The starting design is an 83-residue minibinder against a bacterial SMI1/KNR4 family protein.

Target sequence: MASISIKTVLSAMKEHPLVETHRGASEHEIKYFRKIANRPLPVSYKTFLSEIGFAYLGSDILYGLGPDATRATSVLENMVFESVNAEPPMRSTLIPVMGDGAGNHFCLDTAAIKDGDCPVVFWDHEHSRGMMQRPERVSVRFAVWLQRQLKQLSD

Starting design: HKKPPLLTADEVIKMIEFRFPAVILPEPSPHLEEHFAKLEEFKQQIKDVHEAYGNGEIDEDQAQAQVDEVMKGFHRYMAAQVD

This is the structural model for those sequences.
């Protein structure tokens, strides 16, 4: 059972030829986001926001914050859109961190934060039960999920 | 990198309205009336951009850029209210 640290994964991101990283978000910007999300943020994701900001993993966007973020790359903009404009609206405990290109999102499940990290779940906007869906857990921790994304990108 | 599609005025206004109570309303503020006035100003700016787009005065790329600038100003204003 591997205990992957977020720092190790972020170092791999910075060196990966198919990953584009950016200027990290300020503590004030992260505080503002936290206030809008009204949820605790896992330390793993805060570390990503601070060191990387947001990233492109090939053609996929790992949402985040920072001075270079746009509506498309901002976790704040994507979260708010999914909360107020999407049908069905995304549950307030979920923070979307990457889209699949079809309107679905991989999300941090902030209701299950443990030891500074949290699971990643998949929110399917076409689920037949709508808002009652129980999103599938696809990883036990953000760092593990992100490492997997990097490995798949290399394939 | 690809630009997202232009949101409707209603979609943007809902996003603005979502953020306002999260930052402003949790604590009483002696400047609450001023904050509501700013909110209405941002909402009107979005409406004006979409009207100009609907009238053919600007194209979709111009409308998106103007919405982005309004939203950048809104984020700056809201973030300034956070200690």
């Amino acid at each position: 059972m591997a205990s992957i640290s977020i720092k190790t994964v972020l170092s791999a991101m910075k060196e990966h030829p198919l990953v584009e990283t950016h200027r990290g978000a300020s503590e004030h910007e992260i505080k503002y986001f936290r206030k809008i999300a009204n949820r605790p943020l896992p330390v793993s994701y805060k570390t990503f926001l601070s060191e990387i900001g947001f990233a492109y993993l090939g053609s996929d966007i790992l949402y985040g914050l920072g001075p270079d973020a746009t509506r498309a790359t901002s976790v704040l903009e994507n979260m708010v859109f999914e909360s107020v404009n999407a049908e069905p609206p995304m549950r307030s405990t979920l923070i979307p961190v990457m889209g699949d290109g079809a309107g679905n999102h991989f999300c941090l499940d902030t209701a299950a934060i443990k030891d500074g990290d949290c699971p990643v779940v998949f929110w399917d906007h076409e689920h037949s039960r709508g808002m009652m869906q129980r999103p599938e857990r696809v990883s036990v921790r953000f760092a593990v999920w992100l490492q997997r994304q990097l490995k798949q990108l290399s394939d | 990198h690809k630009k997202p599609p232009l949101l409707t005025a209603d979609e943007v206004i809902k996003m603005i309205e979502f953020r306002f109570p999260a930052v402003i309303l949790p604590e009483p503020s002696p400047h609450l009336e001023e904050h509501f006035a700013k909110l209405e100003e941002f909402k009107q700016q979005i409406k004006d951009v979409h009207e100009a787009y609907g009238n053919g005065e600007i194209d979709e790329d111009q409308a998106q850029a103007q919405v982005d600038e309004v939203m950048k100003g809104f984020h700056r204003y809201m973030a300034a209210q956070v200690d």

The binder's first helix lies against the target's helical residues I36, E77, V80, F81, V84 and N85. Its N-terminal loop reaches target E20, Y56, R71 and A72, while its third helix and tail meet target H28, K31, Y32 and K35. All structures and effects described here come from a prediction model, and real binding may differ.

Each round makes one substitution in the parent, the best binder so far.

## Round 1: E27->D

Problem: Loop residue E27 has no steady target contact. Does E27->D compromise predicted binding relative to the parent?

Solution: Yes, severely. The model no longer places the binder with confidence. The contacts do not explain why shortening this side chain matters so much.

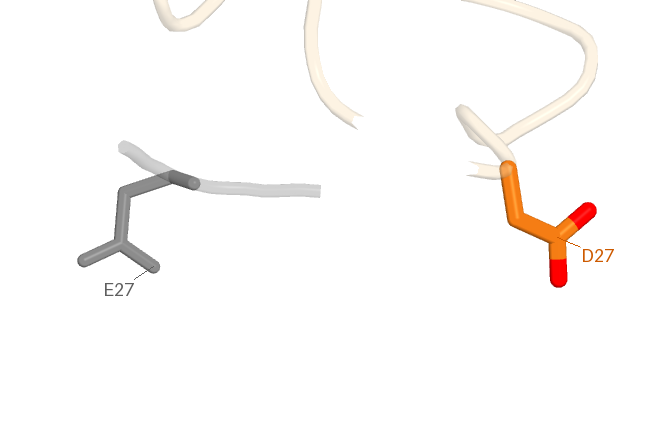
E27->D on the parent's pose, with the old side chain gray and the new one orange; target residues, blue in these close-ups, are too distant to appear. Here and below, any dashes link polar atoms that lie close in one sampled model; only those that persist from model to model count as bonds in the text.

## Round 2: P26->S

Problem: P26, in the same loop, also lacks a steady target contact. Does P26->S hurt predicted binding?

Solution: No, it helps, and S26 enters the parent. It hydrogen-bonds to target K35, probably because serine offers the lysine a polar partner that proline's ring cannot.

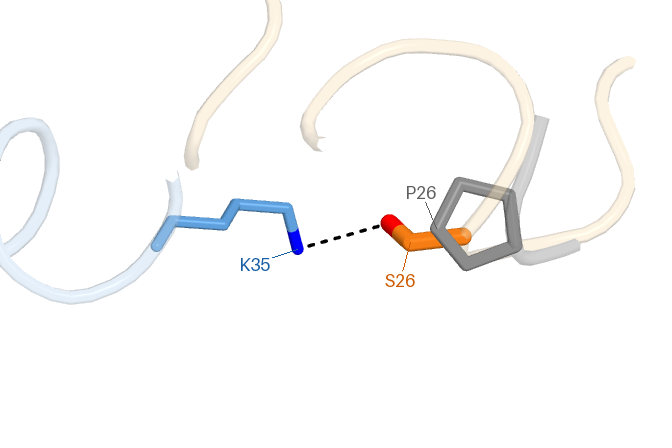
P26->S beside target K35.

## Round 3: D83->L

Problem: The binder's last residue, D83, makes a backbone hydrogen bond to target K31. Is D83->L an upgrade for predicted binding?

Solution: No, it is a large downgrade. L83 has no steady contact, and the bond from S26 to target K35 disappears too. An acid likely suits these lysines better than a hydrophobic side chain does.

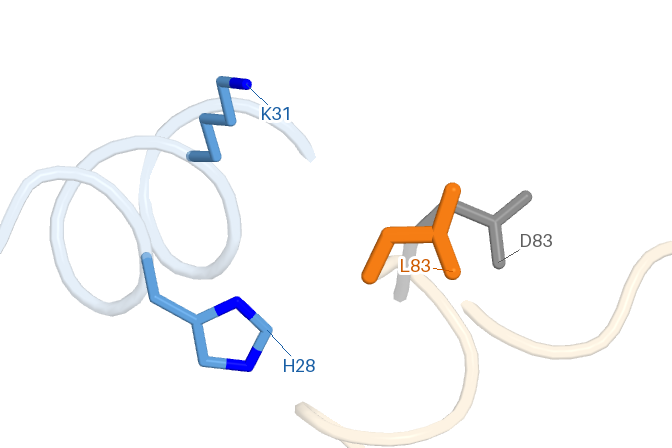
D83->L with target H28 and K31.

## Round 4: P4->S

Problem: P4, in the N-terminal loop, packs against target R71 and A72. Can the P4->S variant be expected to out-bind the parent?

Solution: No, it falls short. S4 only grazes those residues, suggesting that proline's rigid, nonpolar ring fits better. Binder H75 also trades its hydrogen bond to target E77 for packing on target Y32.

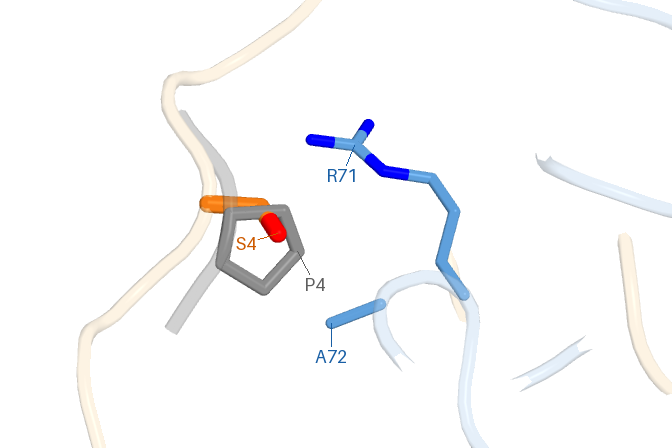
P4->S with target R71 and A72.

## Round 5: V82->E

Problem: V82, in the tail, nestles among target H28, K31, Y32 and K35. Might the V82->E variant be expected to bind more poorly?

Solution: Yes, much poorer binding is expected, and no reliable pose emerges. Despite the nearby positive charges, this spot probably needs a nonpolar group against the tyrosine ring and lysine stems.

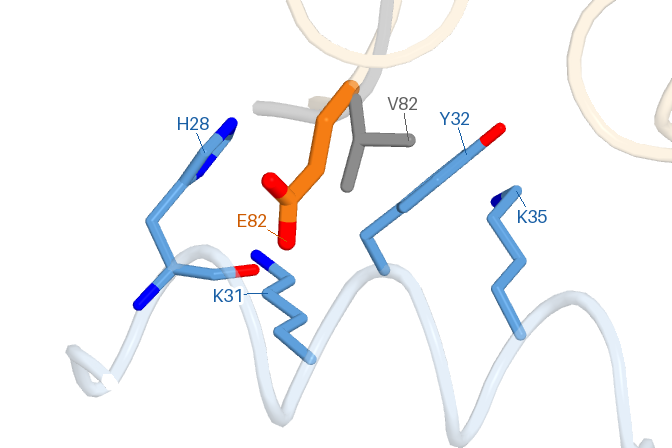
V82->E on the parent's pose, with target H28, K31, Y32 and K35.

## Round 6: H1->W

Problem: In the current parent, H1 only brushes target Y56. Does H1->W make the modelled association less stable?

Solution: Yes, it becomes less stable. W1 finds no steady contact, so a larger aromatic ring apparently gains nothing at this end of the chain.

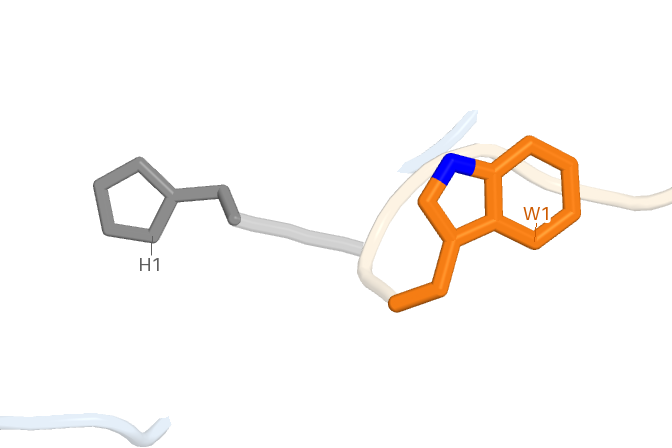
H1->W, with the parent laid onto the variant's pose and no target residue near enough to draw.

## Round 7: K14->R

Problem: K14, in the first helix, rests on target V84. Does K14->R compromise predicted binding?

Solution: No, it roughly matches the parent, which keeps K14. R14 retains the packing and adds a hydrogen bond to target N85. That bond may do little more than replace one to water.

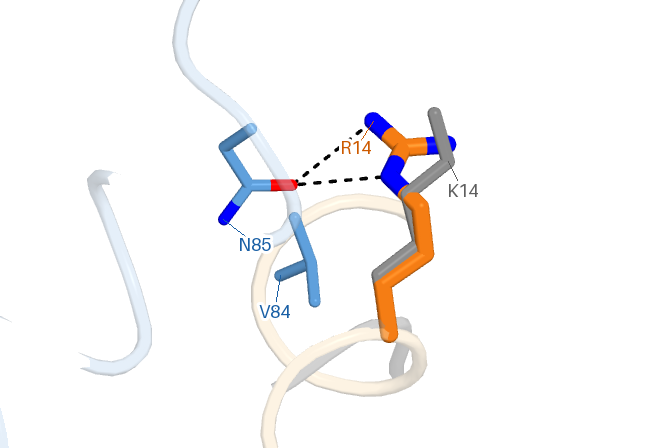
K14->R with target V84 and N85.

## Round 8: A79->H

Problem: A79, in the third helix, packs against target Y32 and hydrogen-bonds through its backbone to target H28. Does A79->H hurt predicted binding?

Solution: Yes, it does. H79 keeps both interactions and adds packing on H28, so the contacts alone do not explain the decline. A small side chain may simply fit more comfortably.

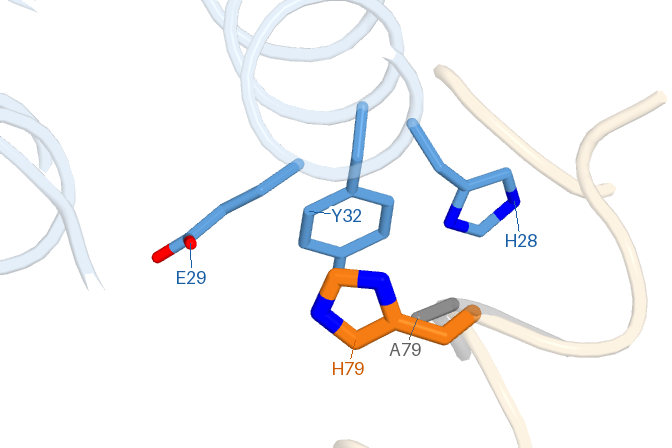
A79->H with target H28, E29 and Y32.

## Round 9: M15->I

Problem: M15, in the first helix, lies against target E77, V80 and F81. Is M15->I an upgrade for predicted binding?

Solution: No, it is a major downgrade that leaves the pose uncertain. Both residues are hydrophobic, so shape is the likely cause: flexible methionine can reach where shorter, branched isoleucine cannot.

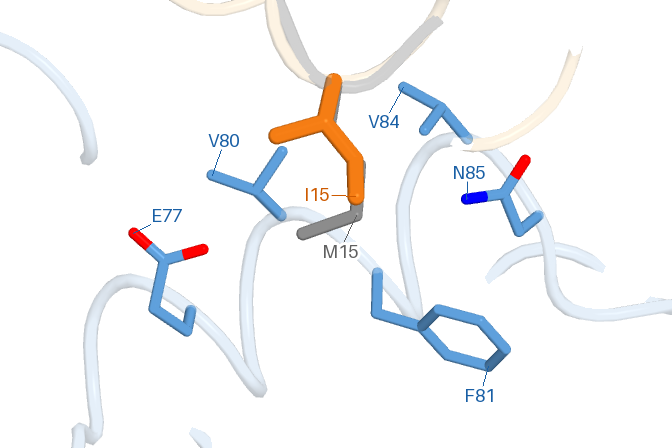
M15->I on the parent's pose, with target E77, V80, F81, V84 and N85.

## Round 10: H1->R

Problem: H1 still makes only glancing contact with target Y56. Can the H1->R variant out-bind the parent in the model?

Solution: Yes, it can, and R1 is carried forward. It forms a salt bridge with target E20 and packs against Y56. Arginine's reach and positive charge plausibly supply what histidine and tryptophan lack.

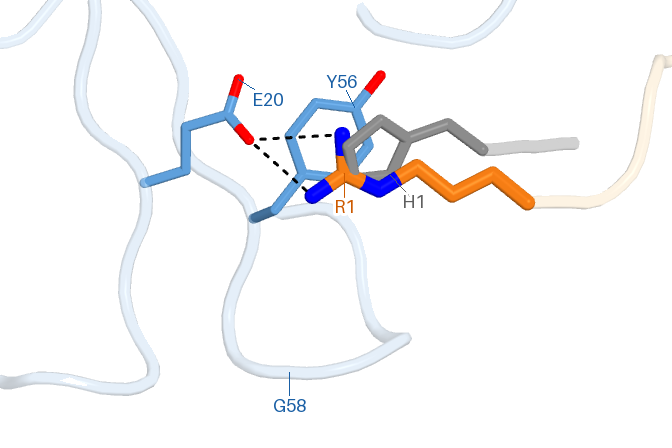
H1->R with target E20, Y56 and G58.

## Round 11: F18->L

Problem: F18, in the first helix, sits against target I36, V80, S83 and V84. Might the F18->L variant be expected to bind more poorly?

Solution: Yes, far more poorly, and the model cannot settle on a trustworthy pose. Leucine is probably too small to cover the largely hydrophobic patch that the aromatic ring spans.

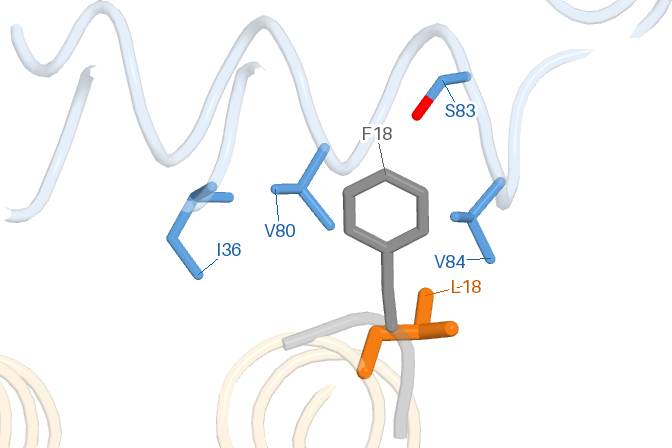
F18->L with target I36, V80, S83 and V84.

## Round 12: P5->R

Problem: P5, in the N-terminal loop, makes a backbone hydrogen bond to target R71. Does P5->R make the modelled association less stable?

Solution: No, it becomes more stable, and the parent takes on R5. The same backbone bond remains and no new contact appears, leaving the gain unexplained.

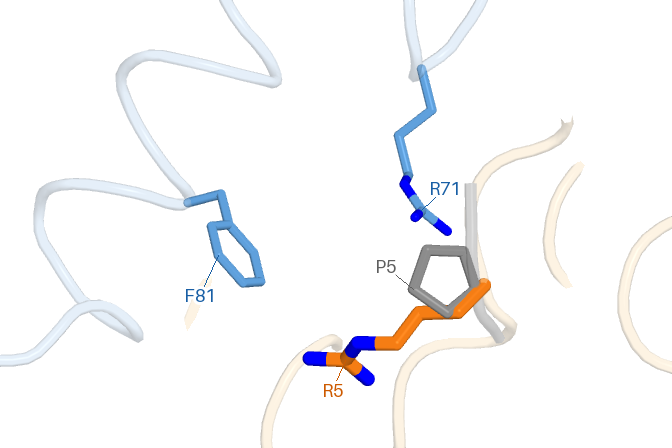
P5->R with target R71 and F81.

## Round 13: K14->R

Problem: K14 still packs against target V84, but the parent now has R1 and R5. Does K14->R compromise predicted binding in this setting?

Solution: No, the two are about level, and K14 stays. R14 again touches V84 and hydrogen-bonds to target N85. Either residue's long stem seems adequate for covering the valine.

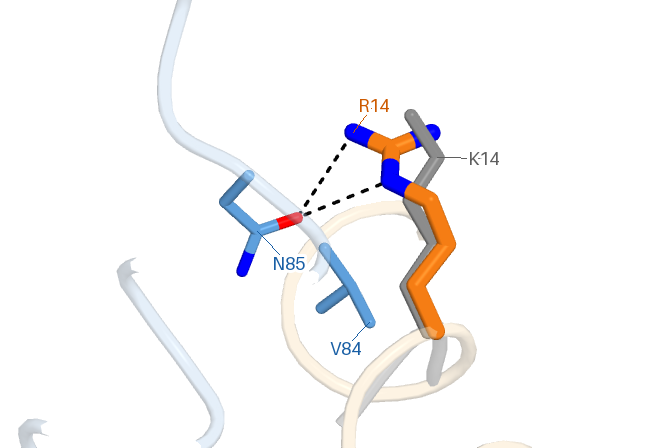
K14->R beside target V84 and N85.

## Round 14: R5->T

Problem: R5 holds target R71 through a backbone hydrogen bond. Does R5->T hurt predicted binding?

Solution: Yes, it hurts. T5 keeps the bond, but neighboring P4 loses its packing against target R71 and A72. Since proline, arginine and threonine all make this bond, the side chain may matter through how it positions the loop.

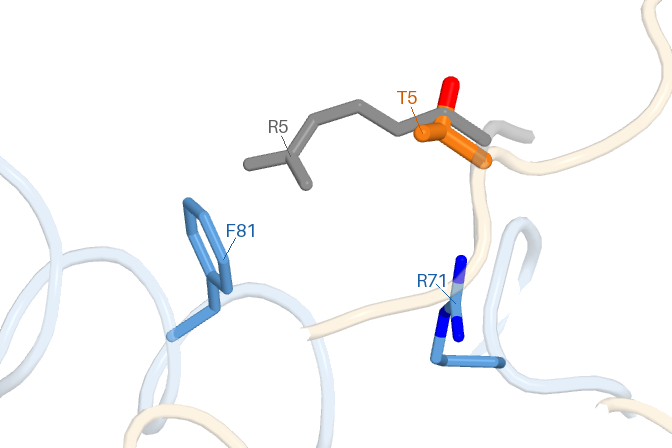
R5->T with target R71 and F81.

## Round 15: E11->T

Problem: E11, in the first helix, packs against target N85 and makes a backbone hydrogen bond to it. Is E11->T an upgrade for predicted binding?

Solution: No, it is a downgrade. T11 packs against target F81 and N85 and hydrogen-bonds to N85, but binder M15 loses contact with target E77. Branched threonine, less suited to helices, may disturb how this helix sits.

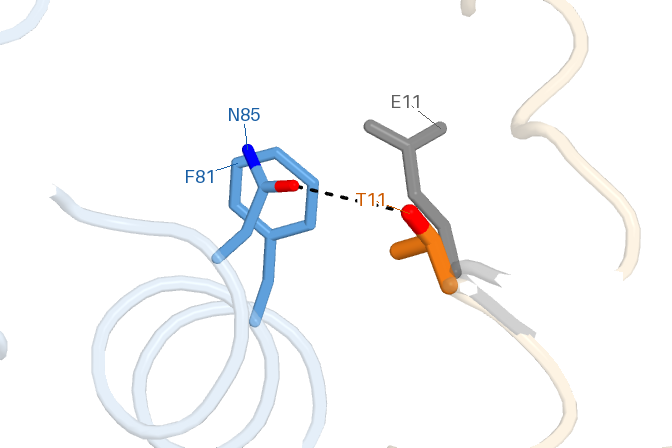
E11->T with target F81 and N85.

## Round 16: F36->L

Problem: Binder F36, in the second helix, has no steady target contact. Can the F36->L variant be expected to out-bind the parent?

Solution: Yes, and L36 is kept, although it has no steady contact either. Binder H75 gains packing on target Y32 and loses its bond to target E77. The same exchange accompanied a decline in round 4, so it is a poor explanation. The benefit may lie in the binder's own packing.

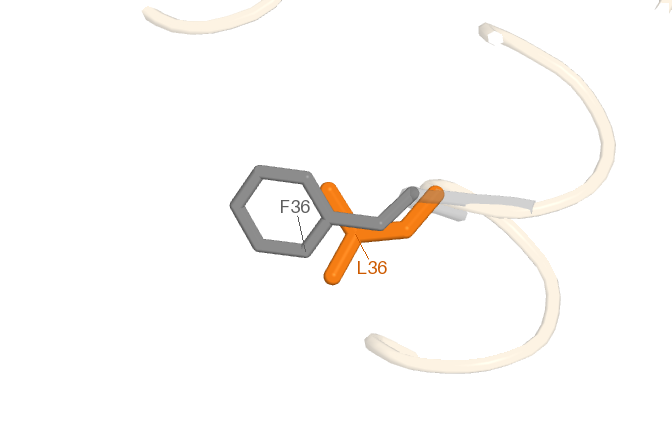
F36->L, with no target residue close enough to draw.

## Round 17: K14->R

Problem: The parent now includes L36, and K14 remains against target V84. Might the K14->R variant be expected to bind more poorly?

Solution: No, binding should be similar, and the parent stands. The V84 packing and added hydrogen bond to target N85 recur, again suggesting that this bond is worth little.

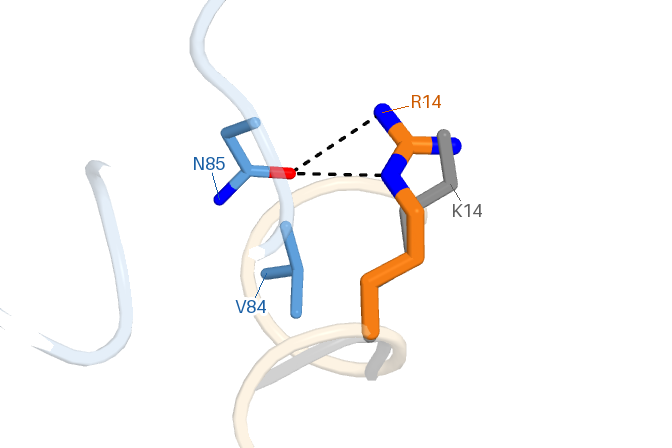
K14->R next to target V84 and N85.

## Round 18: P30->D

Problem: Loop residue P30 makes no steady contact with the target. Does P30->D make the modelled association less stable?

Solution: No, stability is about the same, and P30 stays. D30 also remains clear of the target, which may be why its charge is tolerated.

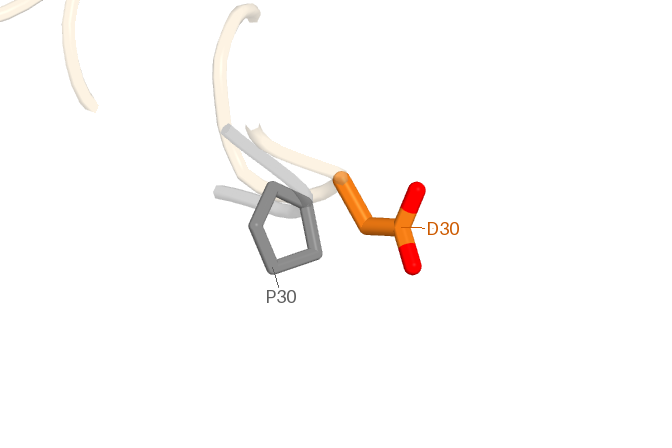
P30->D, with no target residue within drawing range.

## Round 19: R19->I

Problem: R19, in the first helix, packs against target I36, L76 and V80 and forms a salt bridge with target E77. Does R19->I compromise predicted binding?

Solution: No, it is an improvement, and I19 is kept. It packs against I36 and V80 but gives up L76 and the salt bridge. Binder H75 gains hydrogen bonds to target Y32 and E77, and binder V23 takes over from A22 in touching target I36. Binder V82 loses a backbone bond to target H28. A compact hydrophobic side chain probably suits this patch while leaving E77 available to H75.

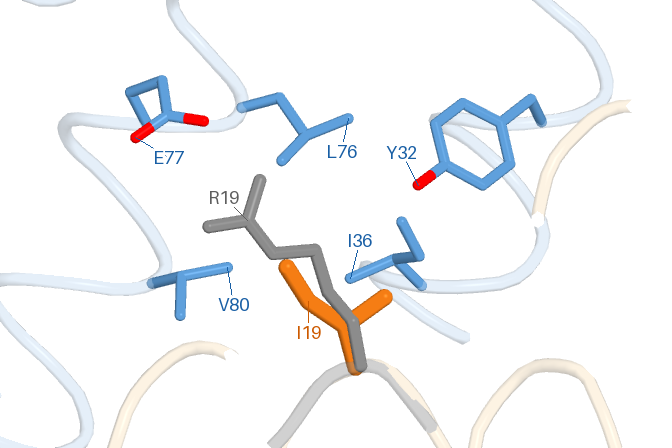
R19->I with target Y32, I36, L76, E77 and V80.

## What this target wants

The best design carries H1->R, P5->R, R19->I, P26->S and F36->L. It has a confidently modelled interface and is predicted to bind far better than the starting design.

Final design: RKKPRLLTADEVIKMIEFIFPAVILSEPSPHLEEHLAKLEEFKQQIKDVHEAYGNGEIDEDQAQAQVDEVMKGFHRYMAAQVD

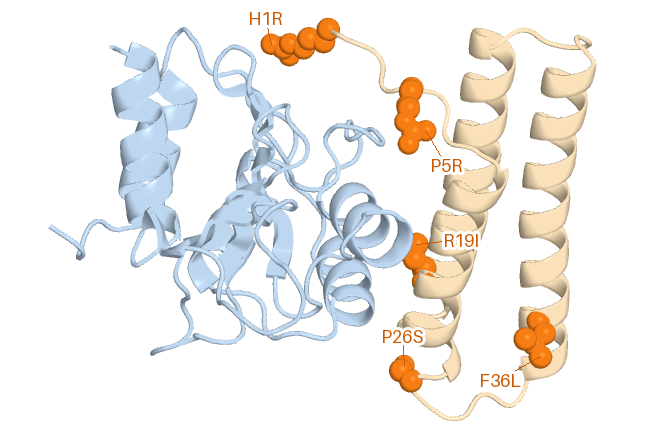
The whole final complex, with the target pale blue, the binder pale orange and the changed side chains as orange spheres.

The predictions favor a hydrophobic first-helix face against target I36, V80, F81 and V84: flexible methionine at binder position 15, an aromatic ring at 18 and compact isoleucine at 19. Glutamate is preferred to threonine at 11, while lysine and arginine serve about equally at 14.

At the N-terminus, they favor arginine at 1 for target E20 and Y56, proline at 4 for target R71 and A72, and arginine at 5. Around target H28, K31, Y32 and K35, they favor serine at binder position 26, small alanine at 79, nonpolar valine at 82 and acidic aspartate at 83. Binder H75, never substituted, links target Y32 and E77.

The changes the predictions most discourage are branching at 15, a smaller side chain at 18, an acid at 82 and a hydrophobic residue at 83. Added contacts do not guarantee a gain, and positions without contacts still need care: the model prefers leucine at binder position 36 and strongly prefers glutamate to aspartate at 27.